Engineer: The target is a TetR family transcriptional regulator from Acidaminobacter.

Target sequence: MEIQTNKRVPRGARTKKKIFDAAIELIKTKGYQNVTIDEICAACNVTKGAFYYHFSTKESVIEQIHLDTDQIVERKIAQLLKMPPSLKIFQDMSYFYGEITVERGVEVMRHKLHSSLDSDPLSGGYHNFFDPEKRPVLKLFKSIFQEIQKNGEVIQEVTFEYFFRHLIITYNGVVLDWCCSDGSYDLPSEIEMATQRYLKSFQTKYQD

Starting binder: RKKKKSGDDDDDDDEDDILNEILFDILEILVKILSDSSFFRVLQYLAQNFDDLEEVVHFGVSLLARSEN

Computed backbone of the complex, before any changes:
């Protein structure tokens, strides 16, 4: 997954992506504790110097899973722009995020959740997750949300920040449960159902 | 135009690459001039009216996400 133009993609971004993909695949197949930085570098044919230029530690690769996911999501958003904005976009995106999560696998996602719980909030895990400068995709979701609210589908009292935070809480709760179950059920479908109920709470036509 | 190569038509591949680069340059200008809302609508227009601009629309989405407006 990449931006798709060689001329417009910085060389460092392509190298970072190669290192990230190699690390995630090794972690998926061997487990986090069994993967070394030397193995990652060998798998993608880069030096340790190149690794450390992009990632301060092996843990920092895990901390950046959401940024890699965001790039995949940017291409999906580009495809969804063929349709008028509606809450269905957020429902479809929730399903798509579930598909990506399954593809990464339970082992990777368990460690990501564990790392999130152990992170110092001041070093940026939690705060970075909601910071548009750290997650550019948030600006895209906000743009979509503003159009949906302007069209009257969503109640006017709700901010994007409140809407999005609670959508993410719902998603992460299901992913946690799925990881605890050792990936035993159809995650994309479960996320879609959970978020559908949450999305209804914001729809103008369902306010009583 | 079909996506095929022939020995005498190497310029067609270069011409398509040149056209995409021009569109990328235009989008880089527009993202700095337009509000986020207006730029978003430009991307919607391109997506809805041209089947062969997926890379251009994707590039524009990436620009919008990172715009300072």
């Amino acid at each position: 997954m990449e931006i798709q133009t060689n001329k417009r993609v910085p060389r460092g971004a392509r190298t970072k992506k190669k290192i990230f993909d190699a690390a995630i695949e090794l972690i998926k197949t061997k487990g986090y504790q069994n993967v070394t930085i030397d193995e990652i570098c060998a798998a993608c044919n880069v030096t340790k110097g190149a690794f450390y230029y992009h990632f301060s530690t092996k843990e920092s690769v895990i901390e950046q899973i959401h940024l890699d996911t965001d790039q995949i999501v940017e291409r999906k958003i580009a495809q969804l722009l063929k349709m008028p904005p509606s809450l269905k976009i957020f429902q479809d995106m929730s399903y798509f995020y579930g598909e990506i999560t399954v593809e990464r696998g339970v082992e990777v996602m368990r460690h990501k959740l564990h790392s999130s719980l152990d992170s110092d909030p001041l070093s940026g895990g939690y705060h970075n997750f909601f910071d548009p400068e750290k997650r550019p995709v948030l600006k895209l979701f906000k743009s979509i949300f503003q159009e949906i609210q302007k069209n009257g589908e969503v109640i006017q009292e709700v901010t994007f920040e409140y809407f999005f935070r609670h959508l993410i809480i719902t998603y992460n709760g299901v992913v946690l449960d799925w990881c605890c179950s050792d990936g035993s059920y159809d995650l994309p479908s479960e996320i879609e159902m959970a978020t559908q109920r949450y999305l209804k709470s914001f729809q103008t036509k369902y306010q009583d | 135009r079909k996506k095929k190569k022939s020995g005498d038509d190497d310029d067609d591949d270069d011409e398509d690459d040149i056209l995409n680069e021009i569109l990328f340059d235009i989008l880089e200008i527009l993202v700095k001039i337009l509000s986020d809302s207006s730029f978003f609508r430009v991307l919607q227009y391109l997506a809805q009216n041209f089947d062969d601009l997926e890379e251009v629309v994707h590039f524009g989405v990436s620009l919008l996400a990172r715009s300072e407006n």

Analyst: All structures and binding changes here are computed predictions, not measurements.

Engineer: What does D25E/A47L do to the starting binder, our first reference?

Analyst: It is expected to hurt. In the reference, binder D25 forms a salt bridge with target R8, and A47 rests against target L81 and K82. The mutant has no reliable pose. Leucine may crowd a spot suited to alanine, but the longer acid could also be responsible.

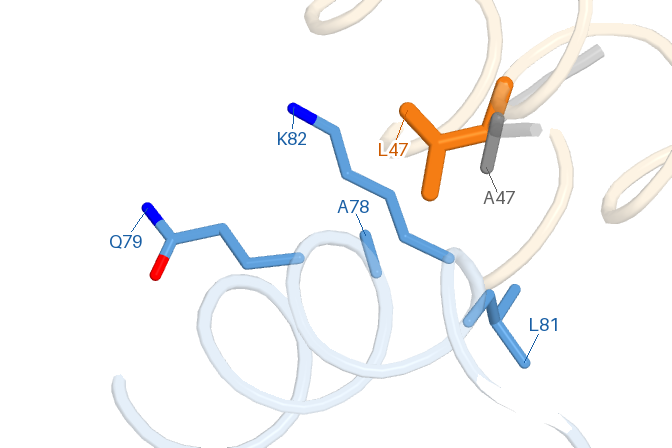
A47L near target A78, Q79, L81 and K82, with the old side chain gray, the new one orange and target residues blue. The close-ups each come from a single predicted structure, whose polar contacts are dashed; the text goes by what most predictions agree on, which may be fewer bonds.

Engineer: And D25W/N69D?

Analyst: This pair is expected to hurt badly. Tryptophan cannot keep the salt bridge to target R8, while the binder's terminal N69 only grazes target K139. The lost charge pair is a plausible cause, though the mutant's placement is too uncertain to tell.

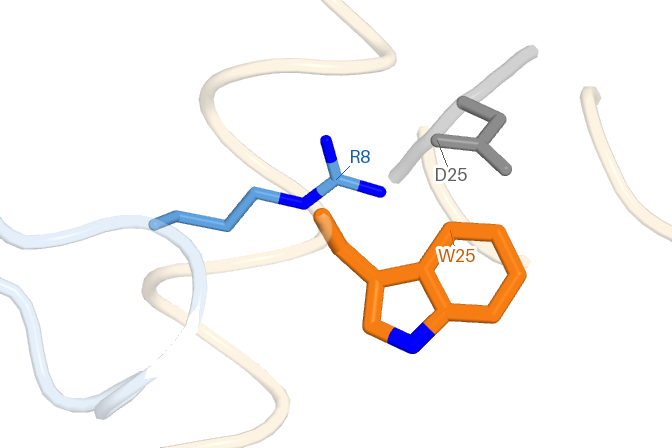
D25W beside target R8, with the mutant laid onto the reference pose.

Engineer: What about S62H alone?

Analyst: No real change is expected. Serine and histidine on the binder's third helix both barely reach target E74. We keep the reference.

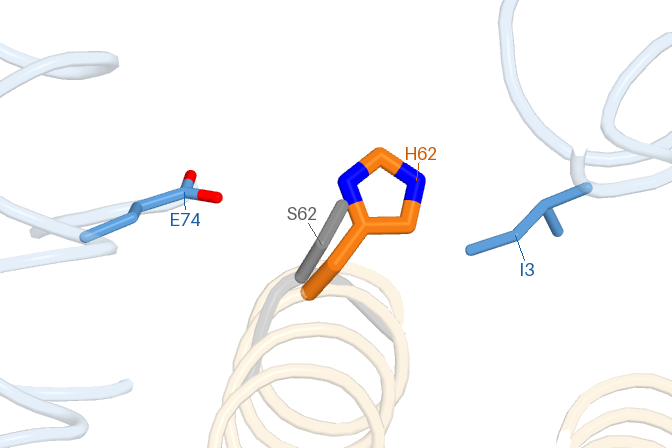
S62H with target I3 and E74.

Engineer: How does S62N/A65F fare?

Analyst: It is expected to hurt a great deal. Binder S62 makes little contact, but A65 sits against target P136 and L140, where a phenyl ring may not fit. That is an inference, since two residues change and the model cannot settle on a pose.

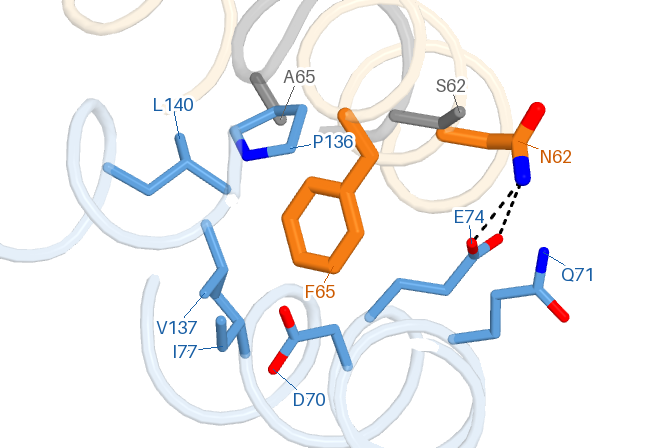
A65F and S62N near target E74, I77, P136 and L140.

Engineer: Suppose we make E55K/H58E/E68Y.

Analyst: Predicted binding stays about level, so the reference stands. Binder position 55 loses its salt bridge to target R75. Position 58 gives up packing on target E74 and R75, and a hydrogen bond to R75, for contact with A78. Meanwhile binder Y68 hydrogen-bonds to the target's P132 backbone and lies against E133, perhaps offsetting those losses.

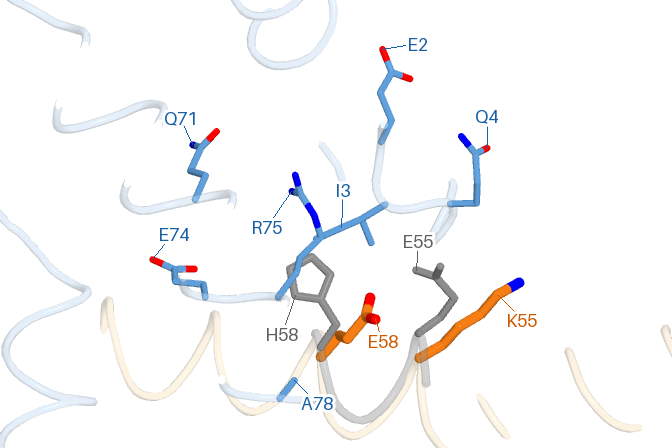
H58E and E55K near target Q4, E74, R75 and A78.

Engineer: What happens with A47F/F59Y?

Analyst: The pair is expected to hurt. It enlarges binder A47, beside target L81 and K82, and adds a hydroxyl to F59, which lies against target R8. Crowding at 47 is again possible, but there is no dependable pose to check.

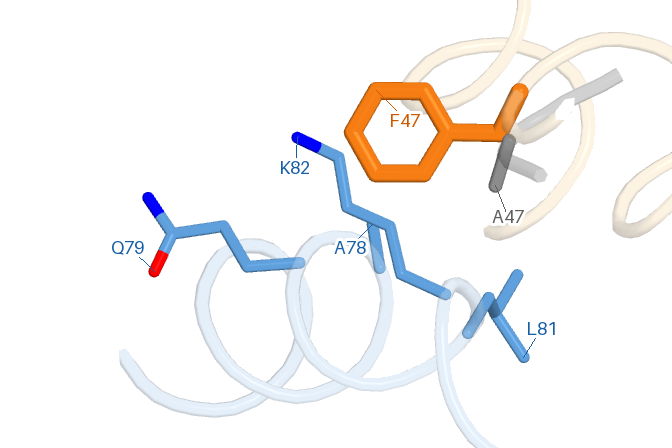
A47F with target A78, Q79, L81 and K82.

Engineer: And F40L, on the binder's second helix?

Analyst: That is expected to help greatly, and it becomes the reference. Phenylalanine touches target L81, S143, I144 and E147; leucine keeps the first three. It may sit more comfortably on this largely nonpolar patch, although the contacts alone don't explain so large a gain.

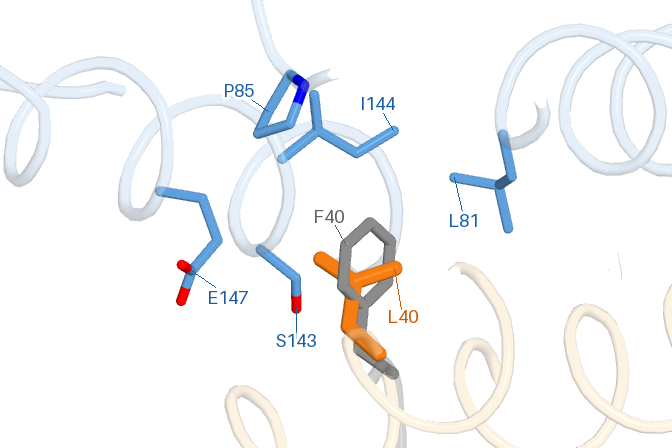
F40L among target L81, P85, S143, I144 and E147.

Engineer: With L40 in place, what about E28H/R41K/A47Q?

Analyst: Expect it to hurt considerably. Two salt bridges disappear: binder E28 to target R8, and binder R41 to target E147. Q47 keeps alanine's contacts and adds a hydrogen bond to the target's A78 backbone, and binder S67 gains hydrogen bonds to target K139. These apparently cannot make up for the missing charge pairs.

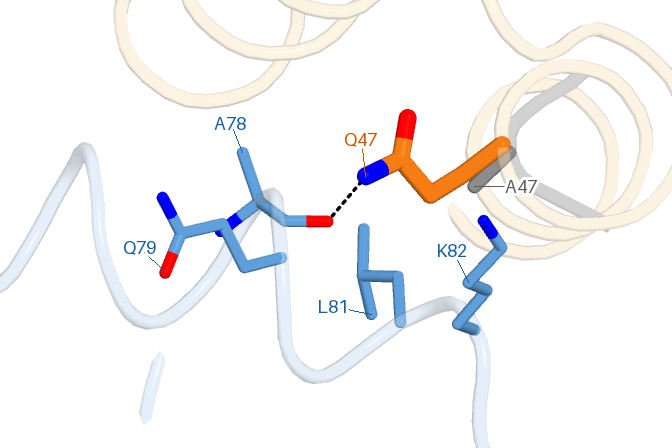
A47Q beside target A78, Q79, L81 and K82.

Engineer: How about E21K/L64Q?

Analyst: This mutant is expected to hurt severely. Reversing the charge at binder 21 removes a salt bridge to target R8. Q64 still touches target L140, but puts a polar amide against a greasy side chain. Binder D36 also loses its bridge to target K139, despite new contacts from binder L43 and S67. Either substitution could be costly.

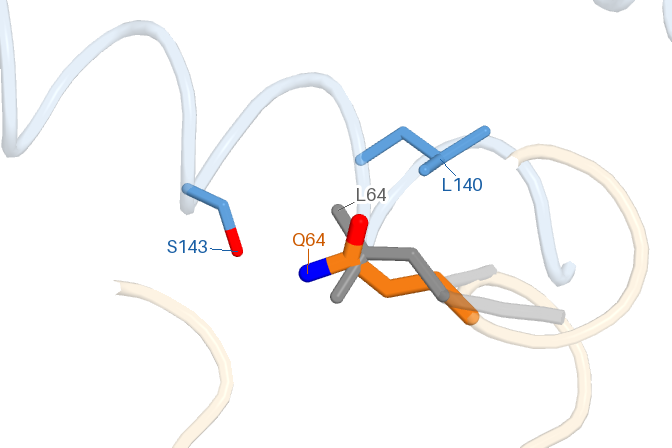
L64Q with target L140 and S143.

Engineer: What does S37E/Q44L do?

Analyst: It is expected to help, and both substitutions enter the reference. Binder S37 hydrogen-bonds to target E147 and K150, whereas E37 forms a salt bridge with K150, despite sitting near the like-charged E147. L44 keeps the contact with target L81 and reaches P85, both suitable nonpolar partners. Binder Q48 also gains a hydrogen bond to the target's M83 backbone. The credit cannot be divided.

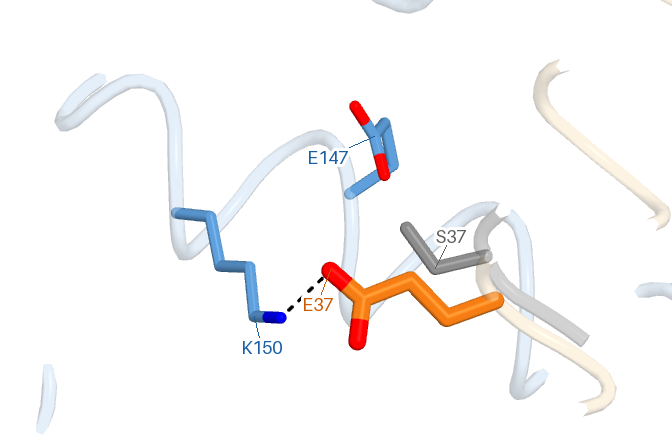
S37E with target E147 and K150.

Engineer: From there, L44D/A47F?

Analyst: They are expected to hurt heavily, and no trustworthy pose emerges. Aspartate would put a charge where binder L44 covers target L81 and P85, and phenylalanine again adds bulk at 47. Either could disturb the packing.

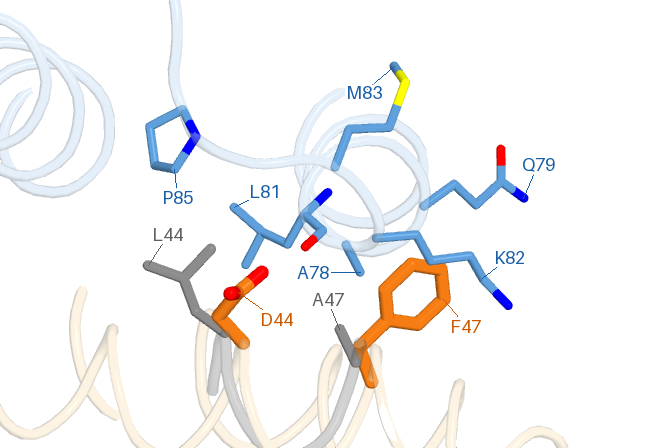
L44D and A47F near target L81, K82 and P85, with the mutant laid onto the reference pose.

Engineer: And A47Q/Q48M?

Analyst: Those are expected to hurt sharply. Methionine lacks the amide with which binder Q48 hydrogen-bonds to the target backbone at L81 and M83, though the new pose is uncertain. Every mutant enlarging A47 so far fares worse, but none changes it alone.

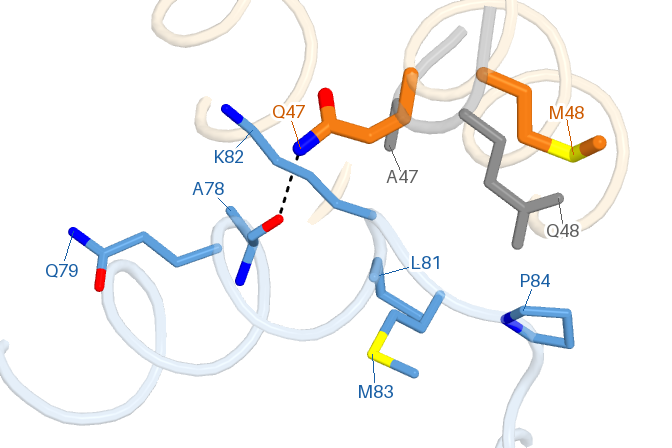
A47Q and Q48M near target A78, L81, K82 and M83.

Engineer: What about V57A/L64A/A65I?

Analyst: The trio is expected to hurt a lot. It trims binder V57 and L64, which cover target A78 and L140 respectively, and adds a branched side chain where A65 meets target P136 and L140. Gaps and crowding are both plausible; without a credible pose, neither is established.

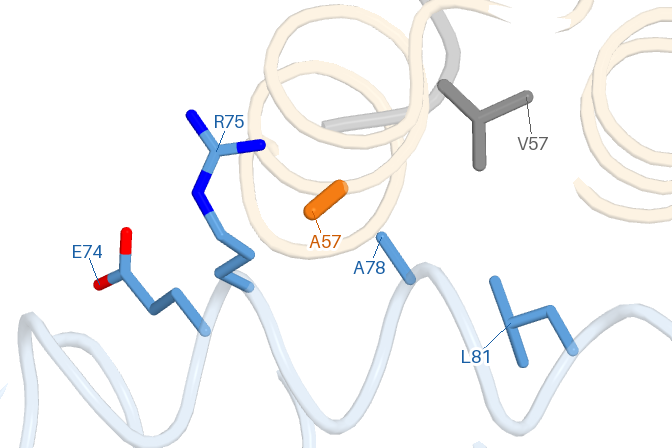
V57A near target E74, R75, A78 and L81, with the mutant laid onto the reference pose.

Engineer: How does F59H/V61L/S62H compare?

Analyst: It is expected to help, and becomes the reference. Binder L61 keeps target A78 and L140 while trading E74 for the nonpolar I77 and L81. H59 rests on target R8, which F59 only brushes in the preceding reference, and H62 hydrogen-bonds to target E74. Neighboring contacts shift too, with binder L40 leaving target L81. Fuller hydrophobic packing may contribute, but no substitution is isolated here, and S62H alone is neutral in the starting binder.

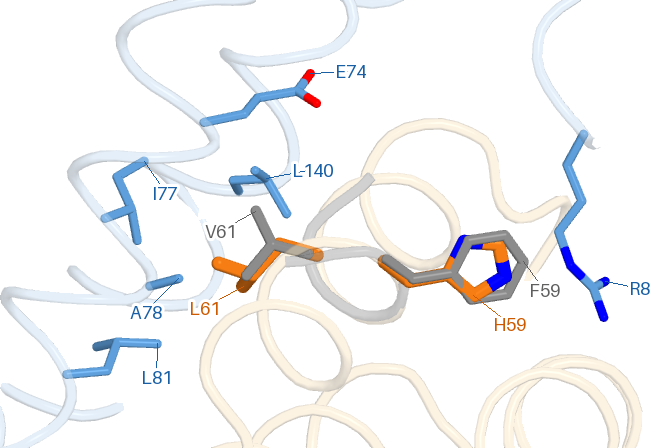
V61L and F59H near target R8, I77, A78, L81 and L140.

Engineer: And L40F/L53A/E55D?

Analyst: Little difference is expected, so the reference stays. Binder F40 adds contacts with target L81 and E147, D55 preserves the bridge to target R75, and position 53 has no stable contact either way. Binder E37 loses packing on target K150, and Q48 its hydrogen bond to target L81. Leucine's earlier advantage at 40 may therefore depend on its neighbors, or be masked by the other substitutions.

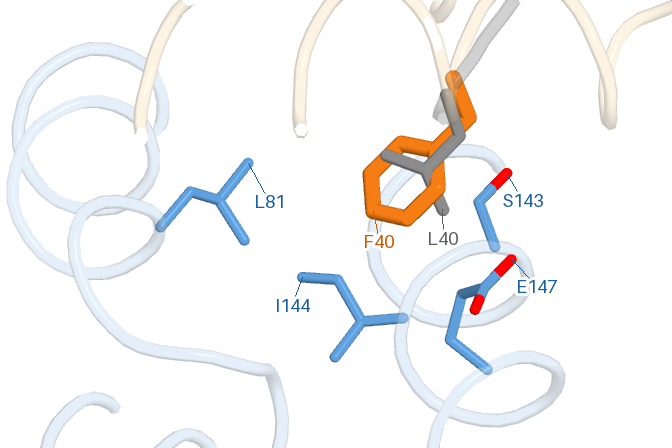
L40F with target L81, S143, I144 and E147.

Engineer: Which design is best overall?

Analyst: The one carrying S37E/F40L/Q44L/F59H/V61L/S62H. It is predicted to bind far better than the start, with a confidently modelled interface.

Final binder: RKKKKSGDDDDDDDEDDILNEILFDILEILVKILSDESFLRVLLYLAQNFDDLEEVVHHGLHLLARSEN

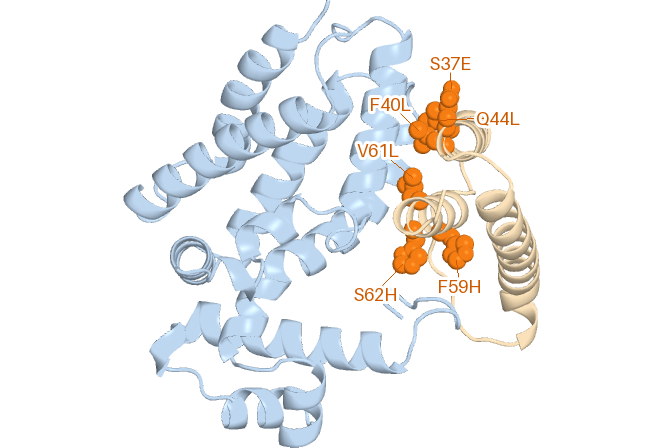
The final complex, with the target pale blue, the binder pale orange and side chains that differ from the start as orange spheres.

Engineer: What does this target want from a binder?

Analyst: The predictions favor a hydrophobic center, with binder leucines at 40, 44, 61 and 64 and valine at 57 covering target I77, A78, L81, P85, L140 and I144. They favor small residues at binder 47 and 65, and an amide at 48 to meet the target backbone.

Around that center, they favor complementary charges: binder acids at 21, 25 and 28 for target R8, D36 for target K139, E37 for target K150, and R41 for target E147. Binder histidines at 59 and 62 suit target R8 and E74, while position 55 appears more tolerant.

The predictions argue against removing the acids around target R8, enlarging binder 47 or 65, or making the central leucines polar or small, although these warnings all rest on mutants with several substitutions.